Designing a minibinder for the CARD domain of a pig inhibitor of apoptosis

Our target is the CARD domain of a putative inhibitor of apoptosis from Sus scrofa.

Target sequence: EPPNDLSLIRKNRMALFQHLTCVLPILDSLLIARVISEQEHDVIKQKTQTSLQARELIDIILVKGNYAATIFKNSLQEIDPMLYKHLFVQQ

Starting minibinder: MEEEESEEVFKEKLRPLKELNKRLEKAKSKEEIRRIMREYVEKARELFPGVDYKKTVVSQVRYYYRALR

Predicted complex (target, then binder):
């Protein structure tokens, strides 16, 4: 019985904070997919540290629910496949 | 303890790729982006064999081309 994508993101929240660095490309794809608003995009993009950008993005995904988690997961697989494999395939 | 070492090993392997992504954010021409992406793929294949990078190159290059100032 596979866990849903939201629970997978929640389980890996700390690892995502630690390892996620391709935030801006992922943020762009989430905006294009209308998962996040222009305001959310701009607030995240303006943070000066990648770690702060990642934290805010992940916590927004967790609030928005499973569809947002699925789109985030798919974007990560394409943009940062090494991290995707580390978090969701090899674990 | 083994899980912590695995995370640290992964972090260390990822570090040179993270540095290349920072260089991509600072690139000022499409030619520079392509050169850095070539280095990225070469290093990624060395450190993380068995991963397909074709979509990654397309997606990252497309983003960084749009981000050129």
């Amino acid at each position: 019985e596979p866990p849903n994508d939201l629970s997978l993101i929640r389980k890996n929240r700390m690892a995502l904070f630690q390892h996620l660095t391709c935030v801006l490309p992922i943020l762009d794809s989430l905006l294009i997919a209308r998962v996040i608003s222009e305001q959310e995009h701009d607030v995240i993009k303006q943070k000066t540290q990648t770690s702060l950008q990642a934290r805010e993005l992940i916590d927004i995904i967790l609030v928005k629910g499973n569809y947002a988690a699925t789109i985030f997961k798919n974007s990560l697989q394409e943009i940062d496949p090494m991290l995707y494999k580390h978090l969701f395939v090899q674990q | 303890m083994e899980e912590e070492e695995s995370e640290e090993v992964f972090k260390e392997k990822l570090r040179p790729l993270k540095e290349l992504n920072k260089r991509l954010e600072k690139a000022k021409s499409k030619e520079e982006i392509r050169r850095i992406m070539r280095e990225y793929v070469e290093k990624a294949r060395e450190l993380f064999p068995g991963v397909d990078y074709k979509k990654t190159v397309v997606s990252q290059v497309r983003y960084y081309y749009r981000a050129l100032r």

Every structure and binding effect here is a computed estimate, still to be confirmed by experiment.

We begin with two swaps in the binder's first helix, Leu14Asn and Lys18His. Leu14 grazes target His19, while Lys18 rests against target His19 and Thr21. If both are introduced, binding is predicted to improve. Asn14 brushes His19 and Thr21, and His18 keeps only Thr21. These small shifts don't explain the gain, but the pair carries forward as our baseline.

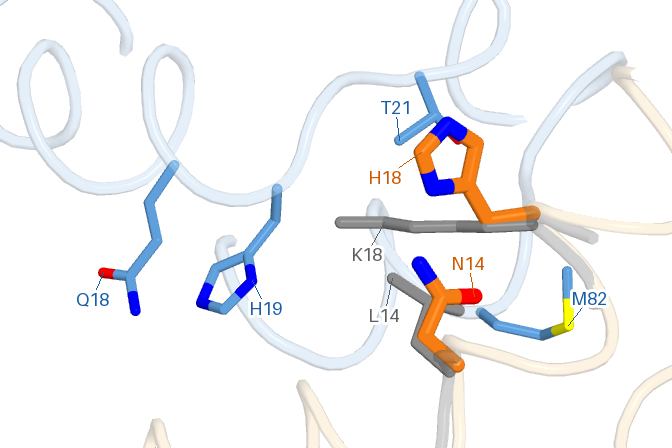
Lys18His and Leu14Asn near target His19 and Thr21, with old side chains in gray, new ones in orange and target residues in blue. Dashes in these pictures mark polar contacts in a single prediction; the text follows the consensus of the predictions, so the two can differ.

Next come Lys22Thr and Gln60Met. Lys22 hydrogen-bonds to target Thr50, and Gln60, in the third helix, to the backbone of target Ile79. As long as these swaps are included, the binder is expected to track the baseline closely. Both bonds go, so perhaps neither is essential, or a new contact between binder Tyr64 and target Pro25 compensates. The baseline stays.

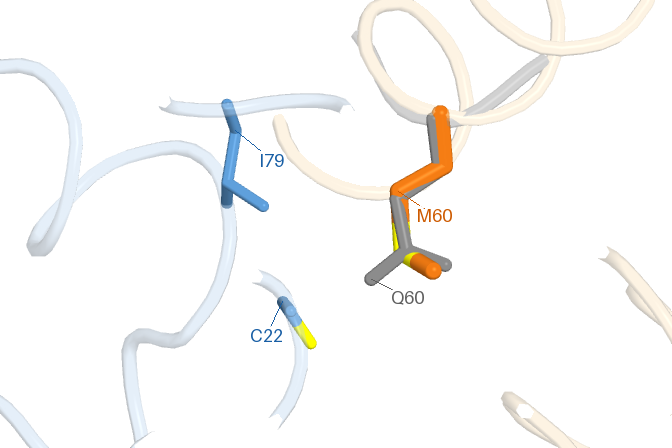
Gln60Met beside target Cys22 and Ile79.

Now take Glu7Thr and Tyr63Ile. Glu7 hydrogen-bonds to target His19 and His86, and Tyr63 lies across target Leu24, Pro25 and Asp28. With this pair, the modelled association seems to deteriorate. Thr7 only skims the histidines, and Ile63 trades Leu24 for target Ile79. Shorter reach at either position could be responsible.

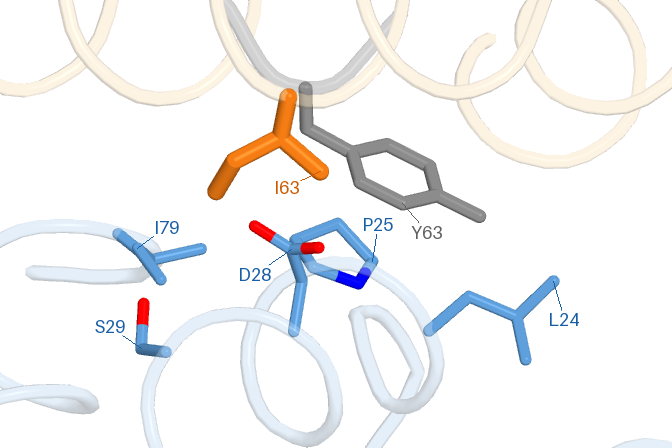
Tyr63Ile among target Leu24, Pro25, Asp28 and Ile79.

This round combines His18Lys, Asp52Ser and Tyr53Phe. His18 contacts target Thr21, Asp52 grazes target Pro81, and Tyr53 covers Pro81 and its neighbor Met82. Predicted binding under these swaps is impaired. Yet Ser52 and Phe53 keep the old contacts, and Lys18 adds a hydrogen bond to the backbone of target Gln18. The contacts leave this loss unexplained.

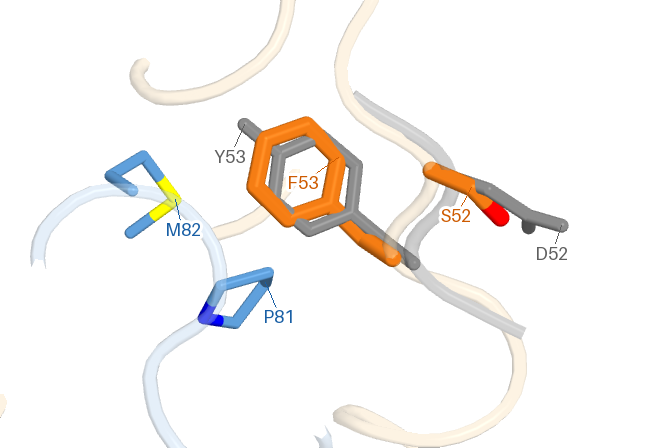
Tyr53Phe and Asp52Ser beside target Pro81 and Met82.

We turn to Glu4Gln and Tyr63Asp. Glu4, near the binder's N-terminus, has no steady partner, and Tyr63 spans target Leu24, Pro25 and Asp28. With these, the binder is predicted to rank far below the baseline. Gln4 reaches target Gln90, but Asp63 holds only Pro25. A small acid probably makes a poor replacement for a broad ring over a partly greasy patch that already has an acid.

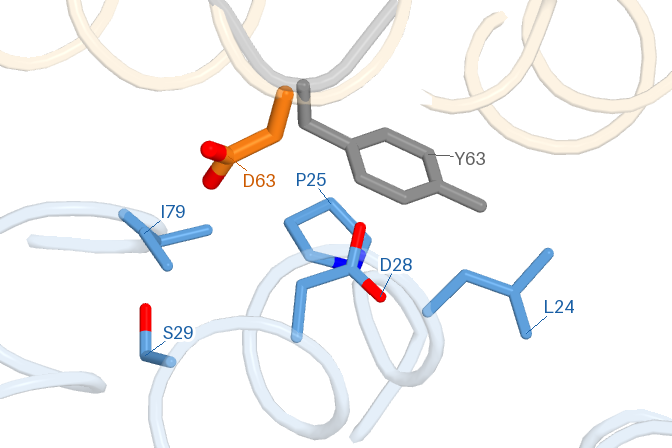
Tyr63Asp facing target Leu24, Pro25 and Asp28.

Consider Phe10Lys with Tyr53Phe. Phe10 nestles among target His19, Met82, Leu83 and His86, while Tyr53 leans on target Pro81 and Met82. Here, computed binding suffers badly, and no reliable bound arrangement emerges. Phe53 kept its contacts earlier, so suspicion falls on Lys10, which would put a charge in a largely nonpolar pocket.

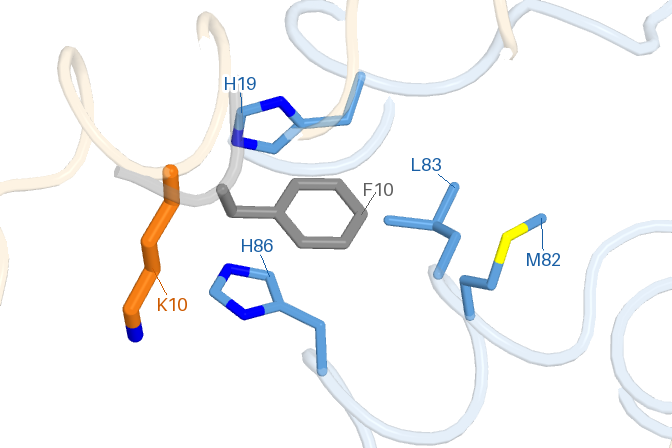
Phe10Lys, overlaid on the earlier design's pose, with target His19, Met82, Leu83 and His86.

Then we have Lys11Gly, Leu17Arg and Lys22Gly, all in the first helix. Lys11 skims target Gln18 and His19, Leu17 touches target Met82, and Lys22 bonds to target Thr50. If these go in, binding is expected to weaken. Arg17 leaves Met82 for target Asp80 and the Ile79 backbone. The Thr50 bond disappears, as do those from binder Ser59 and Gln60 to target Glu78 and Ile79. Arginine may disturb that network, and the glycines may loosen the helix.

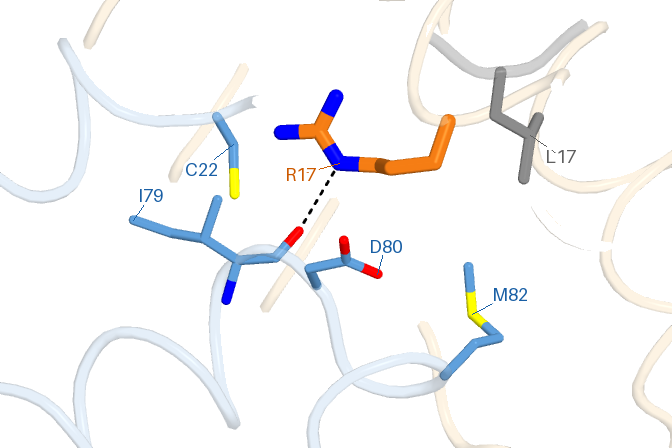
Leu17Arg near target Ile79, Asp80 and Met82.

Our next swaps are Glu5Arg, Glu7Asp and Tyr63Leu. Glu5 brushes target His86 and Gln90, Glu7 bonds to target His19 and His86, and Tyr63 covers target Leu24, Pro25 and Asp28. As long as these are included, the binder is predicted to underperform the baseline by a wide margin. Arg5 finds no steady partner, and Asp7 keeps both bonds. Leu63, like isoleucine, gains target Ile79 but loses Leu24, suggesting that hydrophobicity alone cannot replace the ring.

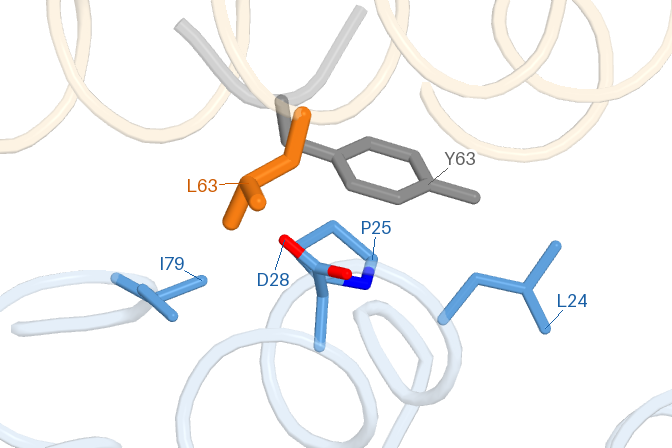
Tyr63Leu with target Leu24, Pro25, Asp28 and Ile79.

Now for Glu7Leu, Phe48Asp and Thr56Arg. Glu7 engages target His19 and His86, and Phe48 reaches from a loop to target Met82. Thr56, in the third helix, bonds to the backbone of target Glu78 and sits against Ile79 and Pro81. With this trio, the modelled association seems to deteriorate sharply, leaving no trustworthy pose. Leucine's side chain cannot hydrogen-bond, aspartate is a poor match for methionine, and arginine may crowd a snug site. Any of them could contribute.

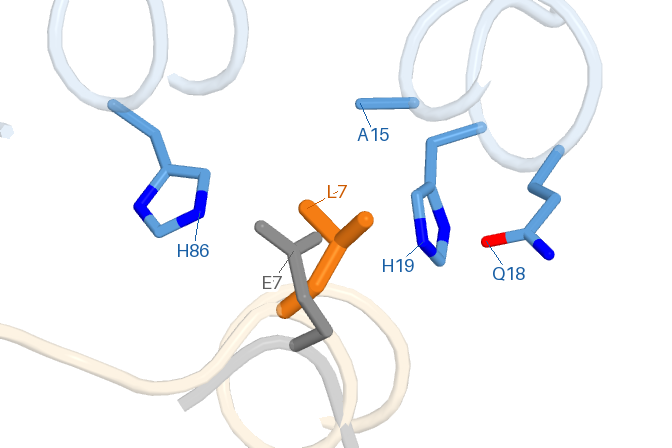
Glu7Leu near target His19 and His86.

Another round brings Glu3Ala, Phe10Ala and Arg66Glu. Glu3 grazes target Gln90, Phe10 fills the pocket beside target Met82, and Arg66 forms a salt bridge with target Asp28. Predicted binding under these swaps is severely impaired, and the binder cannot be placed with confidence. Alanine would leave the pocket mostly empty, and Glu66 would presumably turn attraction into repulsion.

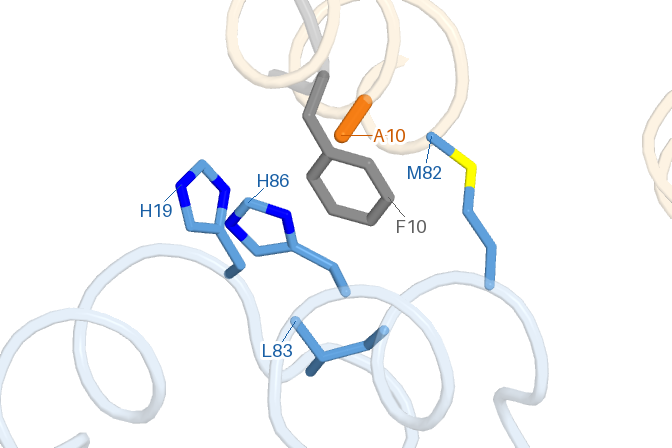
Phe10Ala with target His19, Met82, Leu83 and His86.

Take Glu4Arg with Tyr63Glu. Glu4 has no lasting contact, while Tyr63 rests on target Leu24, Pro25 and Asp28. With both, the binder is expected to rank far below the baseline. Arg4 picks up target His86, Gln90 and Gln91, and binder Glu2 pairs with target Lys85. But Glu63 retains only Pro25 and sits near the like-charged Asp28. New contacts at the terminus apparently cannot pay for that.

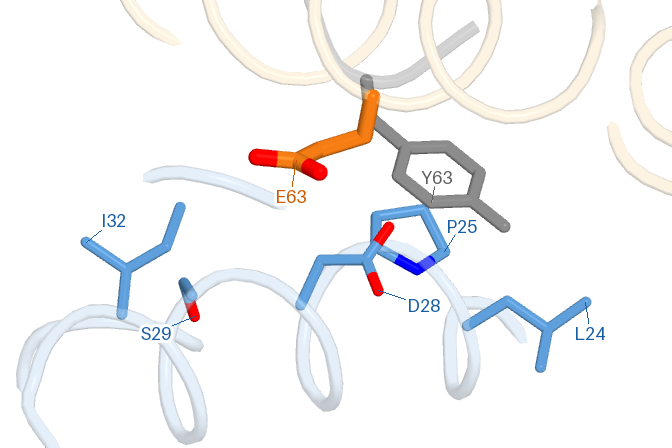
Tyr63Glu near target Leu24, Pro25 and Asp28.

Next are Phe48Asp and Arg66His. Phe48 touches target Met82, and Arg66 pairs with target Asp28. On this combination, computed binding suffers. Asp48 stays against Met82 and forms a salt bridge with target Lys85, but His66 loses hold of the target, and binder Gln60 loses its backbone bond. The new charge pair seems not to cover the loss of the old one and of the ring.

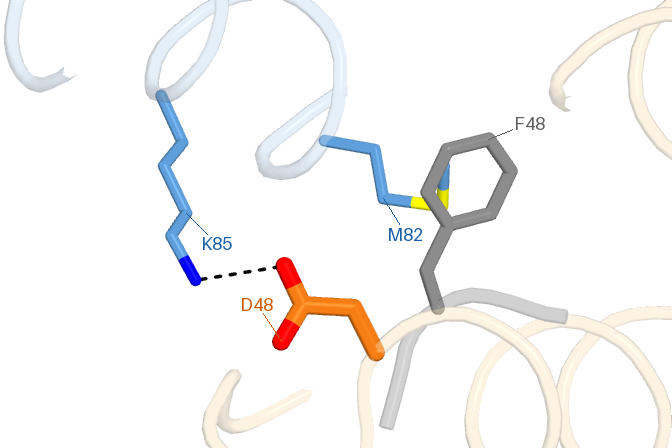
Phe48Asp beside target Met82 and Lys85.

Now consider Phe10Tyr and Phe48Leu. Both phenylalanines contact target Met82, with Phe10 also meeting target His19, Leu83 and His86. If these swaps are introduced, binding is predicted to weaken. Tyr10 keeps the same partners, and Leu48 adds target Lys85. Around them, binder Lys13 and Leu47 replace Leu17 and Tyr53 against Met82, and binder Thr56 slips off target Pro81. This cluster may be sensitive to even modest changes of shape.

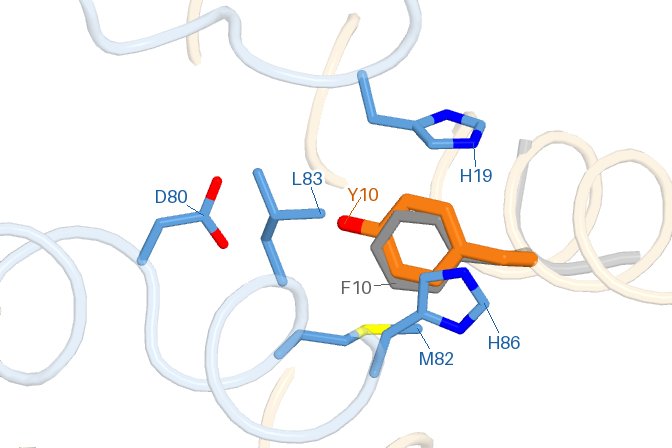
Phe10Tyr among target His19, Met82, Leu83 and His86.

We move to Phe10Ile, Phe48Met and Thr56Asp. The phenylalanines flank target Met82, and Thr56 bonds to the backbone of target Glu78. As long as these are included, the binder is expected to fall far short of the baseline, with no convincing bound pose. Isoleucine may fill the pocket less well than a flat ring, and Asp56 would bring an acid beside Glu78 without threonine's hydrogen-bond donor.

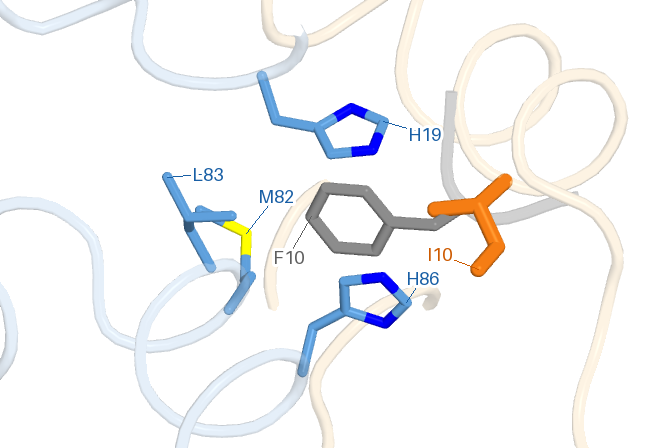
Phe10Ile, overlaid on the earlier design's pose, with target His19, Met82, Leu83 and His86.

Then come Glu4Leu, Leu17Met and His18Tyr. Glu4 has no steady partner, Leu17 touches target Met82, and His18 touches target Thr21. With these, the modelled association seems to improve. Leu4 stays free, Met17 keeps Met82, and Tyr18 spans target Thr21 and Thr50. Binder Asn14 and Asn21 now hydrogen-bond to the target's His19 backbone and Thr21, respectively. The larger ring may help seat the helix, though no swap is tested alone. All three carry forward as the new baseline.

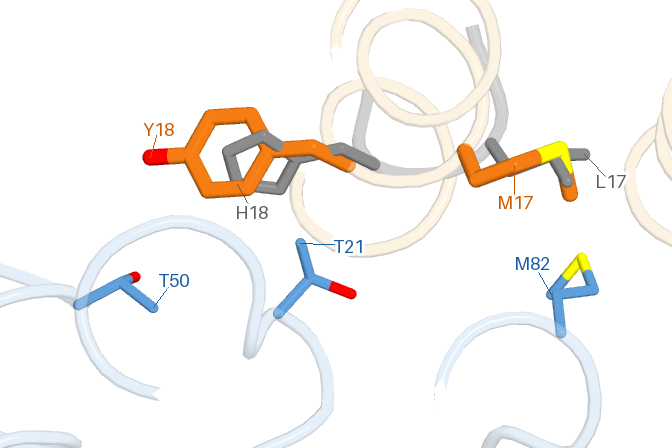
His18Tyr and Leu17Met with target Thr21, Thr50 and Met82.

On that baseline we try Glu7His and Phe48Val. Glu7 bonds to target His19 and His86, and Phe48 contacts target Met82. Predicted binding under this pair is greatly impaired. His7 keeps only His19. Val48 still touches Met82, but binder Met17 moves off it, Tyr18 leaves target Thr50, and Asn14 loses its backbone bond. The first helix seems to shift, undoing some of the recent gains.

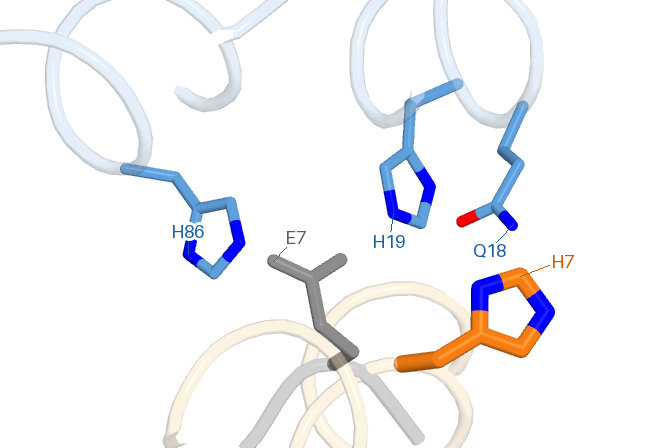
Glu7His near target His19 and His86.

The best design therefore differs from the start by Glu4Leu, Leu14Asn, Leu17Met and Lys18Tyr. It is predicted to bind better than the start, through a confidently modelled interface.

Final sequence: MEELESEEVFKEKNRPMYELNKRLEKAKSKEEIRRIMREYVEKARELFPGVDYKKTVVSQVRYYYRALR

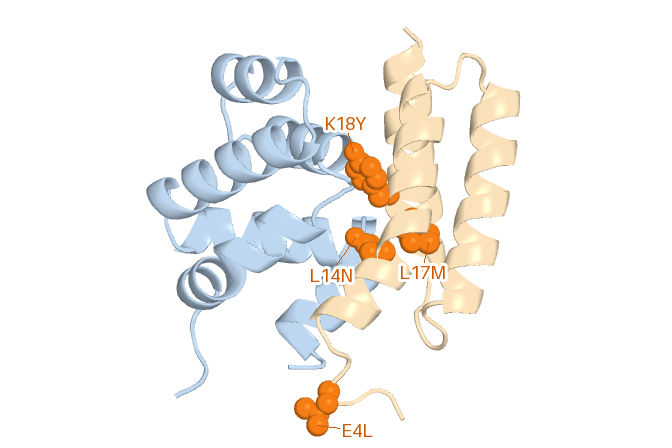
The final complex, with the target in pale blue, the binder in pale orange and side chains that differ from the start as orange spheres.

So what does this target want? Since the swaps always come in groups, these preferences are inferences. The predictions favor a nonpolar, ring-rich cluster around target Met82: binder Phe10 in the pocket, supported by Met17, Tyr40, Phe48 and Tyr53. They favor binder Tyr63 across target Leu24, Pro25 and Asp28, with the positive Arg66 meeting that aspartate.

Among the polar contacts, they favor binder Glu7 bridging target His19 and His86, and the small hydroxyl-bearing Thr56 and Ser59 at target Glu78. Binder Asn14 by the target's His19 backbone and Tyr18 across target Thr21 and Thr50 accompany the gains, while binder positions 22 and 60 look more forgiving.

The predictions argue against giving up phenylalanine at binder positions 10 or 48, placing aliphatic or acidic side chains at 63, adding charge at 56, or losing the positive charge at 66. Extra contacts at the binder's N-terminus are not expected to make up for a weakened core.